# Side-chain swaps in a minibinder against a Ferrimicrobium DsrE/DsrF-like protein

The surface covered by the binder consisted of one helix of the target, a DsrE/DsrF-like family protein from Ferrimicrobium, together with neighbouring loops. The helix exposed a valine among polar and charged side chains, while the loops contributed aromatic and polar residues.

Target sequence: MNSDSPNDSKLEAVIQLDTPDQEAWSQVLQQIENLLLEDESASIEVVCSGRGIDLVRRDTTHLSVELNKLANRGVSFVACNNSLRKRAIAQDALFSYVTIVPSAIGELIRAQRDGKAYLKLT

Starting binder, 89 residues: NLEKKIINFLIKIAIKSVKKAESDKEIEKAADSFIKILEKLKIDEKILNDVLEKLMDISKKLSPKDKKKLKKFLNKVFDKLIELMKKNQ

Predicted structure:
Amino acid sequence: MNSDSPNDSKLEAVIQLDTPDQEAWSQVLQQIENLLLEDESASIEVVCSGRGIDLVRRDTTHLSVELNKLANRGVSFVACNNSLRKRAIAQDALFSYVTIVPSAIGELIRAQRDGKAYLKLT
Amino acid sequence: NLEKKIINFLIKIAIKSVKKAESDKEIEKAADSFIKILEKLKIDEKILNDVLEKLMDISKKLSPKDKKKLKKFLNKVFDKLIELMKKNQ
């Protein structure tokens, strides 16, 4: 049962990213671009954990321009604090727009309860 | 230090040209000029990232009108940078 007009619904996604594979990173960001081309108002959250945190670290990513563009368009990048602590990564090593959450799994659960579709594109 | 002076200079130029722009075409011209300045100064990736992040932080604190213009400016700068990176393989 829906409460709104079907054509007024926006796409809402939470994407799990936990891989160090740089080619996978590029493919995920391209798929996010494609989603925004389909629905400019799409609500997209990327939850980084484990080795996927390297995507949003200034010194380990090769995609800083692409990330800045997506963040400027409203894509939310999120990092798991448990992963940061395990890897001894300082929070200020991440781009300034990255938000920190206690755990990736918790954030993925909350996002889905808020109505976001869960995607693991890697 | 010199990196901070360069970063502040680039931020000031971007903000000034964005506030002066009155149309989408003027925003695009401002983005083109900004990229030419980045190339002329041979800005490395570290300084570029700092400037872009600071501009996005500043956009959150601007008036709605200027925020909208700065976001359009940044989007065009990002598009042009990505095009240049793809063209150079």
């Amino acid at each position: 049962m829906n409460s709104d007009s079907p054509n007024d619904s926006k796409l809402e996604a939470v994407i799990q990213l936990d891989t160090p594979d740089q080619e996978a990173w590029s493919q995920v960001l391209q798929q996010i671009e494609n989603l925004l081309l389909e629905d400019e108002s799409a609500s997209i959250e990327v939850v980084c954990s484990g080795r996927g945190i390297d995507l949003v670290r200034r010194d380990t990513t090769h995609l800083s321009v692409e990330l800045n563009k997506l963040a400027n368009r409203g894509v939310s990048f999120v990092a798991c604090n448990n992963s940061l602590r395990k890897r001894a990564i300082a929070q200020d090593a991440l781009f300034s727009y990255v938000t920190i959450v206690p755990s990736a799994i918790g954030e993925l659960i909350r996002a889905q309860r808020d109505g976001k579709a869960y995607l693991k594109l890697t | 230090n010199l990196e901070k002076k360069i970063i502040n200079f680039l931020i000031k130029i971007a903000i000034k040209s964005v506030k002066k722009a009155e149309s989408d075409k003027e925003i695009e011209k401002a983005a083109d000029s900004f990229i030419k300045i980045l190339e002329k100064l041979k800005i490395d990736e570290k300084i570029l990232n700092d400037v872009l992040e600071k501009l996005m932080d500043i956009s959150k604190k601007l008036s709605p009108k200027d925020k909208k213009k700065l976001k359009k400016f940044l989007n065009k700068v990002f598009d042009k940078l990505i095009e240049l990176m793809k063209k150079n393989q």

Binder helix 3 lay against Ser64, Asn68 and Asn72 of the target helix and reached the loop residues Arg58, Phe95, Ser96 and Tyr97. Binder helix 4 followed the target helix from Val65 to Asn72. Each variant made one swap in the template, meaning the best design up to that point. The structures and binding outcomes were all predictions, with no experimental measurement behind them.

## Leu52 to Gln

Changing Leu52 to Gln in binder helix 3 gave a poorer predicted binder. The leucine had only grazed target Asn68, whereas the glutamine lay against it and formed a hydrogen bond. Elsewhere, binder Asp57 lost its hydrogen bond to target Ser96. The new bond may not have repaid the cost of taking a polar amide out of water.

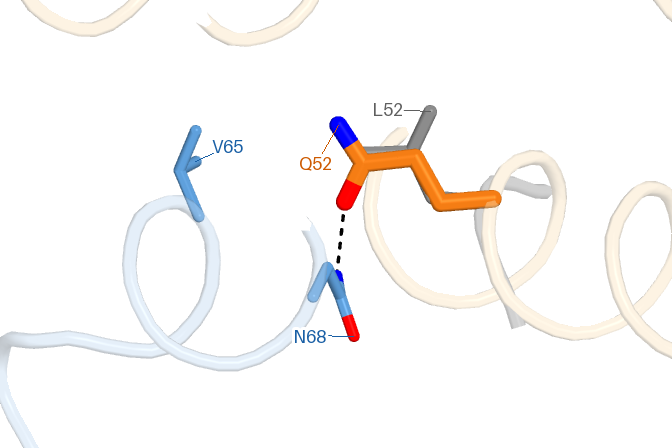
Leu52 to Gln near target Val65 and Asn68, with the old side chain in gray, the new one in orange and target residues in blue. In every panel, a dashed line is a polar contact in that particular model; the text goes by what most predictions agree on, which may be fewer bonds.

## Asp79 to Ala

Computed binding went down with Asp79 to Ala in helix 4. The aspartate had formed a salt bridge with target Lys69, which the alanine hardly reached. Removing the lysine's polar partner was the likely cause.

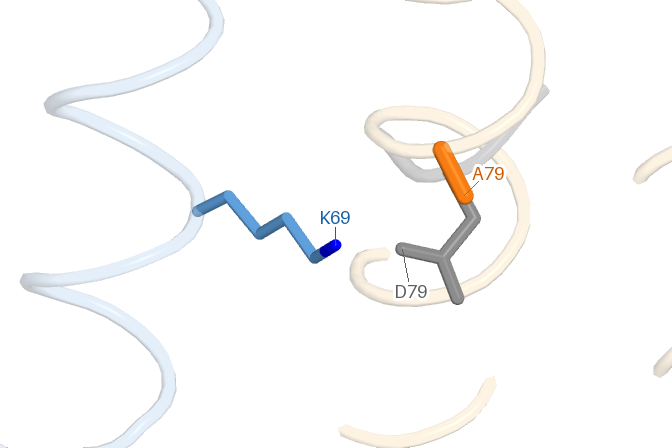
Asp79 to Ala beside target Lys69.

## Asp44 to Ser

Asp44 to Ser, in a binder loop, left computed binding about the same. Neither residue made a persistent contact with the target. Neighbouring binder Glu45 lost its hydrogen bond to target Ser64 at no evident cost, and the template was kept.

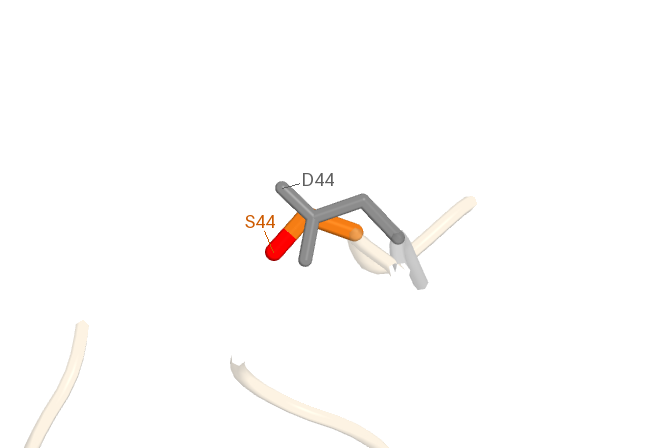
Asp44 to Ser, with no target residue near enough to be drawn.

## Glu45 to Ser

Swapping Glu45 to Ser in helix 3 produced a comparable predicted binder, and the swap was not adopted. The glutamate had hydrogen-bonded to target Ser64, while the shorter serine made no lasting contact. That bond appeared to be worth little, perhaps because water could satisfy both partners equally well.

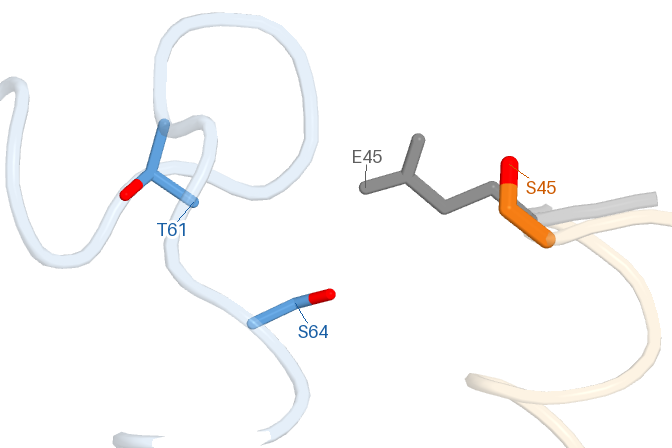
Glu45 to Ser with target Thr61 and Ser64.

## Asn49 to Ser

Asn49 to Ser, one turn further along helix 3, was predicted to leave the stability of the complex essentially unchanged. The asparagine's hydrogen bond to target Ser64 gave way to glancing contacts with Ser64, Asn68 and Phe95. Binder Glu45 also lost its bond to Ser64, and binder Glu53 settled against target Ser96. Bonds to Ser64 again seemed dispensable, and the template retained Asn49.

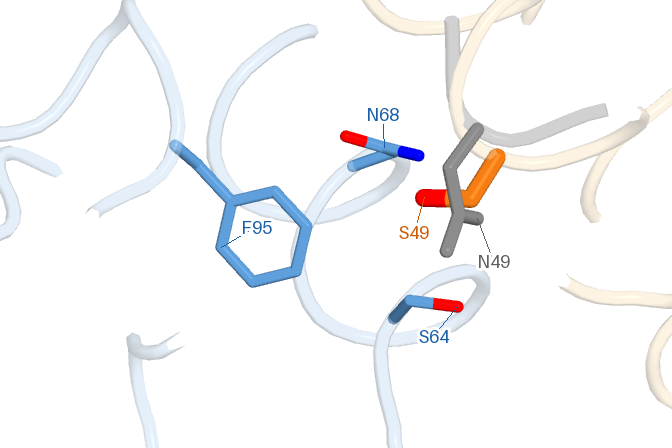
Asn49 to Ser among target Ser64, Asn68 and Phe95.

## Lys71 to Ile

In helix 4, Lys71 to Ile was predicted to destabilize the complex. The lysine had hydrogen-bonded to target Asn72 through its own backbone and had also bonded to the backbone of Asn72. Isoleucine preserved only the former link. A new bond from binder Asn75 to Asn72 apparently did not make up for what the long, amine-tipped side chain had supplied.

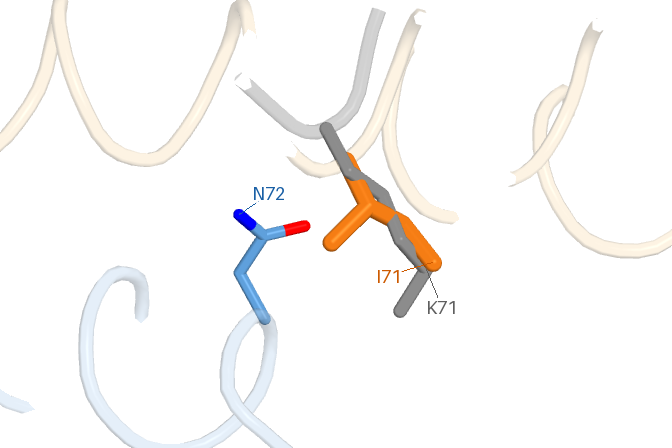
Lys71 to Ile next to target Asn72.

## Ile82 to Gln

The variant carrying Ile82 to Gln in helix 4 was a poorer predicted binder. Isoleucine had rested on target Val65 and Glu66; glutamine stayed on Val65 but exchanged the Glu66 contact for a hydrogen bond to target Lys69. Binder Asn75 gained a bond to target Asn72, and binder Asp57 lost its bond to target Ser96. Nonpolar packing seemed more valuable here than added hydrogen bonding.

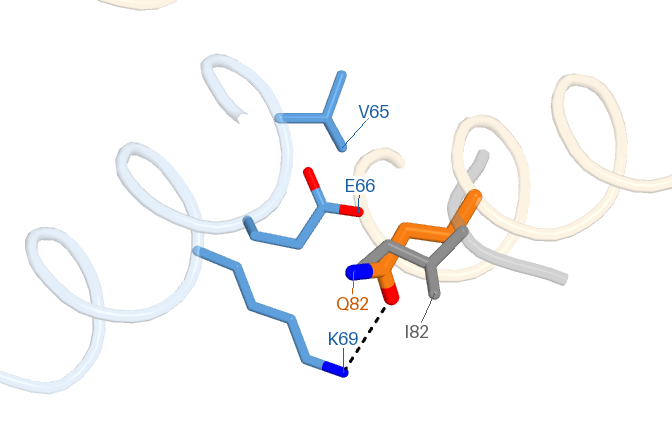
Ile82 to Gln with target Val65, Glu66 and Lys69.

## Met56 to Asp

Met56 to Asp in helix 3 sent computed binding down. The methionine had nestled against target Asn68, Asn72 and Tyr97, where the helix met the aromatic loop, and the aspartate only skimmed those residues. A short, charged side chain probably left this space underfilled while placing a carboxylate where it was poorly solvated.

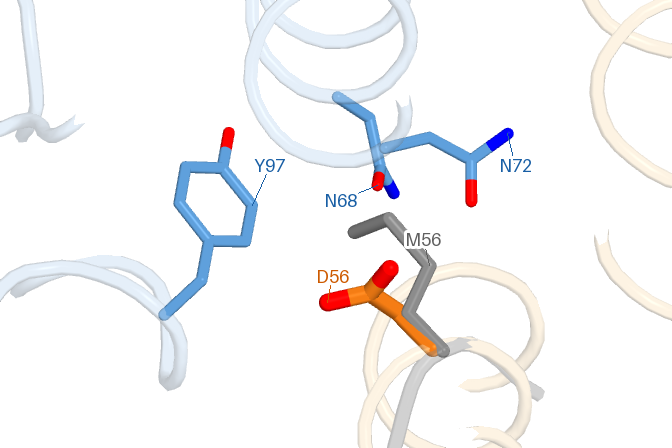
Met56 to Asp facing target Asn68, Asn72 and Tyr97.

## Met85 to Lys

Met85 to Lys in helix 4 gave a better predicted binder, which became the template. The methionine had leaned on target Val65. Lysine instead formed a salt bridge with target Glu66 and a hydrogen bond to the backbone of target His62. Its flexible chain and positive tip probably suited this acidic edge of the site, enough to outweigh the loss of the Val65 packing and of the bond from binder Asp57 to target Ser96.

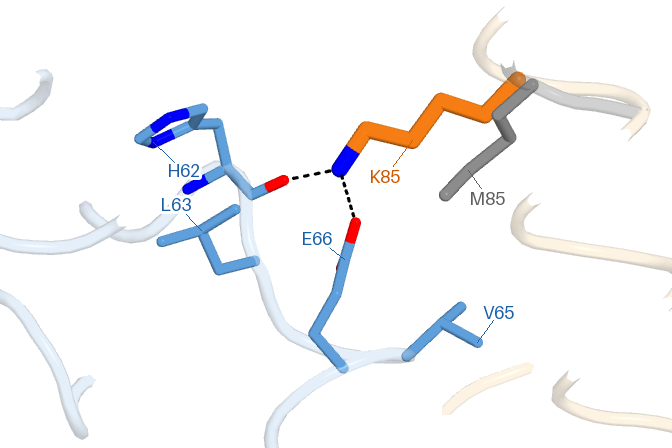
Met85 to Lys with target His62, Leu63, Val65 and Glu66.

## Met56 to Ile

On the Lys85 template, Met56 to Ile was predicted to stabilize the complex and was carried forward. Isoleucine lay against target Asn68, Asn72 and Tyr97, just as methionine had. Nearby, binder Glu53 gained packing against target Ser96 and Tyr97, and binder Asp57 recovered its bond to Ser96, although binder Glu45 lost its bond to target Ser64.

The branched, less flexible side chain may have seated helix 3 more closely on the target loop. Together with the aspartate variant, this suggested that position 56 needed hydrophobic bulk.

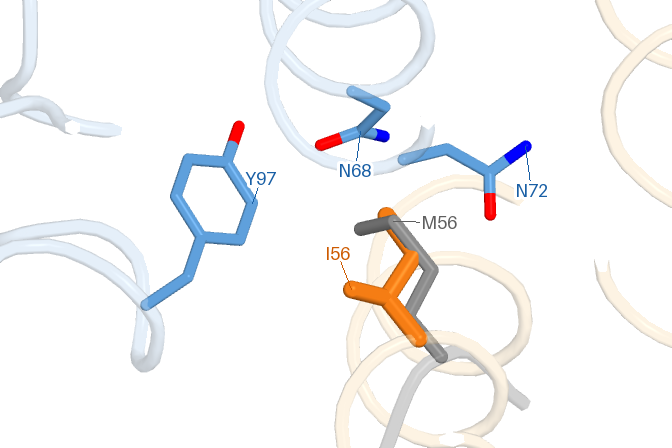
Met56 to Ile facing target Asn68, Asn72 and Tyr97.

## Lys71 to Glu

With Lys71 to Glu, computed binding went down sharply. Glutamate kept the hydrogen bond from its own backbone to target Asn72 and lay against that residue, but the bond to the Asn72 backbone disappeared, as it had with isoleucine. Neither replacement side chain could donate a hydrogen bond to a backbone carbonyl. A negative charge near that oxygen may have added repulsion, which would fit the larger penalty.

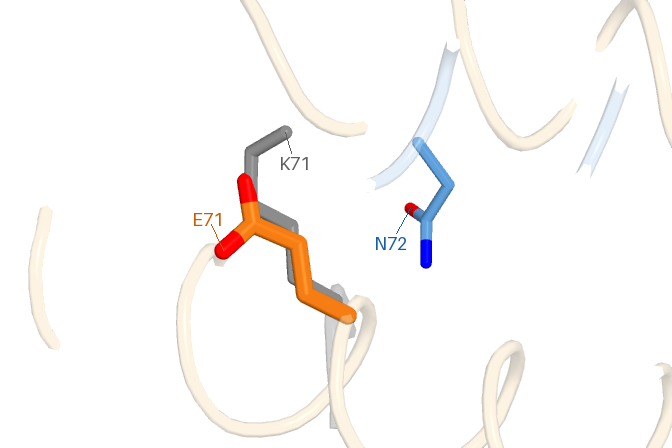
Lys71 to Glu next to target Asn72.

## Phe78 to Leu

Changing Phe78 to Leu in helix 4 made computed binding go up, and Leu78 joined Ile56 and Lys85 in the template. The phenyl ring had spread over target Val65, Asn68, Lys69 and Asn72, whereas leucine engaged only Asn68 and Lys69. Binder Lys85 additionally came to rest against target Glu66. A smaller hydrophobic residue may have let the helices fit together more comfortably despite its narrower footprint.

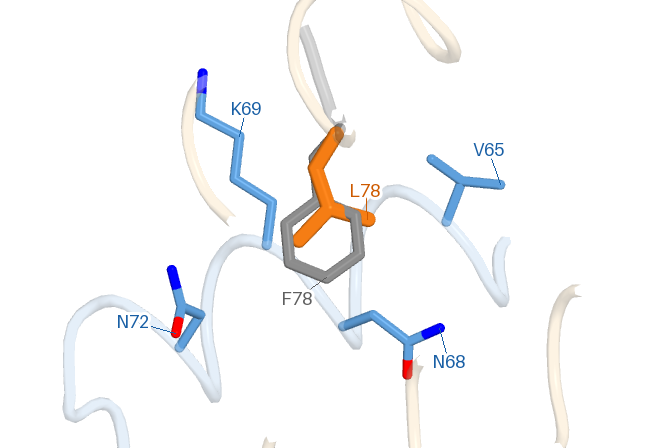
Phe78 to Leu opposite target Val65, Asn68, Lys69 and Asn72.

## Asn49 to Asp

Asn49 to Asp yielded a much poorer predicted binder. In this template the asparagine only brushed target Ser64, Val65 and Asn68, while the aspartate formed a hydrogen bond to Ser64. The contacts therefore did not explain the loss. Since neutral serine had been tolerated in the earlier template, the cost of partly burying a negative charge was one possible reason.

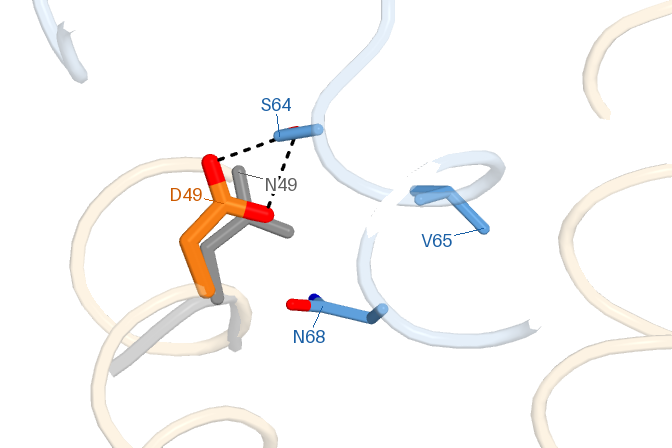
Asn49 to Asp near target Ser64, Val65 and Asn68.

## Glu53 to Asp

Glu53 to Asp in helix 3 was predicted to destabilize the complex severely. The glutamate had formed a salt bridge with target Arg58, lain against target Phe95, and hydrogen-bonded to both the backbone and side chain of target Ser96. With aspartate, the binder adopted a different pose, in which the new residue paired with target Lys69. Although the charge was conserved, a side chain shorter by one methylene probably could not reach the loop partners that held the binder in position.

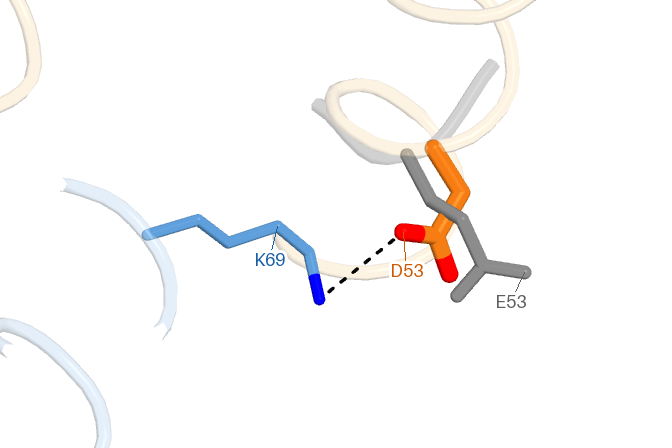
Glu53 to Asp with target Lys69, the old binder superimposed on the new pose.

## Asp79 to Asn

Computed binding held roughly steady after Asp79 to Asn, and the template kept its aspartate. The salt bridge to target Lys69 became a hydrogen bond. Set beside the loss seen with alanine, this implied that Lys69 benefited from a polar partner, which did not have to be charged.

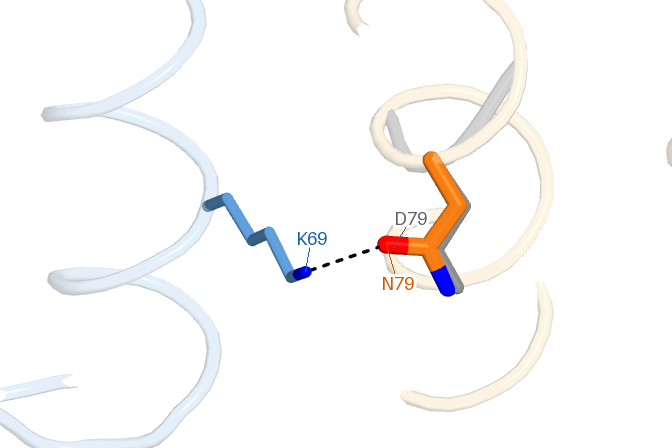
Asp79 to Asn beside target Lys69.

## Ser17 to Ala

Ser17 to Ala in helix 1 made no appreciable difference to predicted binding and was not carried forward. Neither side chain had a sustained contact with the target, consistent with a position outside the interface.

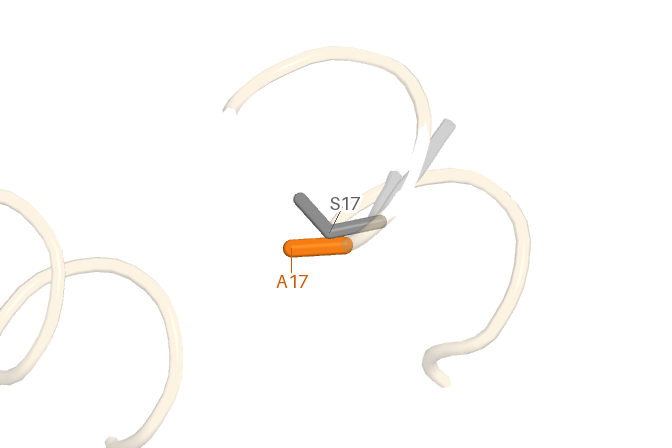
Ser17 to Ala, with no target residue close enough to be shown.

## Leu52 to Val

The swap of Leu52 to Val was predicted to destabilize the complex. Valine pressed against target Asn68, which leucine had only lightly touched, so lost contact could not account for the result. Both glutamine and valine had thus engaged Asn68 more closely and fared worse. Leucine may have mattered mainly for supporting helix 3 or the binder's own packing.

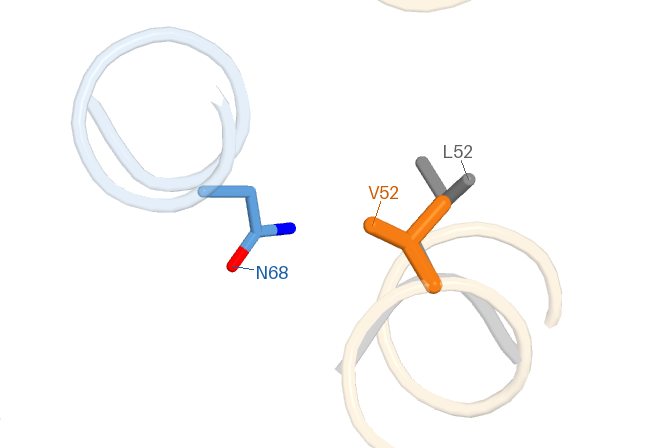
Leu52 to Val near target Asn68.

## Leu74 to Asn

Leu74 to Asn in helix 4 gave a far poorer predicted binder. Like the leucine, the asparagine lay against target Asn72, and it added a hydrogen bond to it. However, binder Lys71 lost its bond to the Asn72 backbone, the same link missing in both variants at position 71. That loss and the removal of a hydrophobic, helix-favoring side chain could each have contributed.

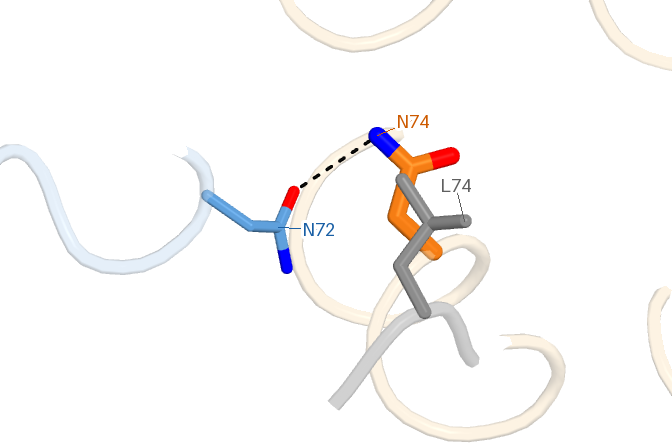
Leu74 to Asn next to target Asn72.

## The final design: Met56 to Ile, Phe78 to Leu and Met85 to Lys

The best design combined Met56 to Ile, Phe78 to Leu and Met85 to Lys. It was a far better predicted binder than the starting design, and its interface was modelled with confidence.

Final binder: NLEKKIINFLIKIAIKSVKKAESDKEIEKAADSFIKILEKLKIDEKILNDVLEKLIDISKKLSPKDKKKLKKFLNKVLDKLIELKKKNQ

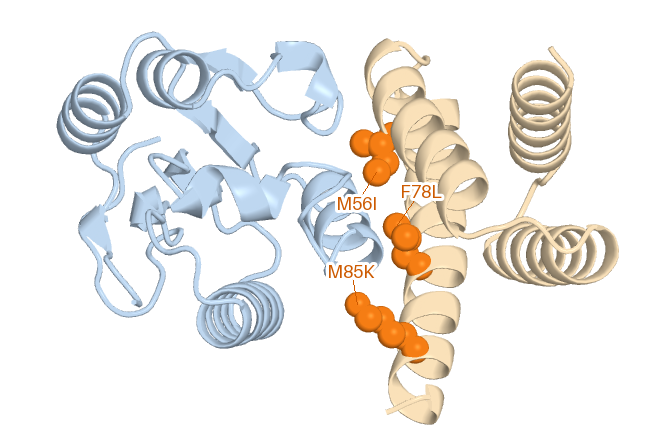
The whole final complex, with the target in pale blue, the binder in pale orange and side chains that differ from the start as orange spheres.

On binder helix 3, the predictions favored the full reach of glutamate at position 53, engaging target Arg58, Phe95 and Ser96, and a branched hydrophobic residue at 56, against target Asn68, Asn72 and Tyr97. Binder Asp57 also bonded to Ser96, although it was never itself varied.

On helix 4, they favored aliphatic residues at 74, 78 and 82 along the target helix, with leucine preferred over phenylalanine at 78. Polar side chains completed this strip: lysine at 71 for the backbone of target Asn72, aspartate or asparagine at 79 for target Lys69, and lysine at 85 for target Glu66 and the His62 backbone. Binder positions 17, 44 and 45 tolerated the swaps tried.

The predictions disfavored a negative charge at binder positions 49, 56 or 71, a shortened Glu53, alanine at 79, and either replacement of Leu52. They also disfavored exchanging hydrophobic residues for amides at 52, 74 and 82, where each swap gained a hydrogen bond to the target and still lowered computed binding.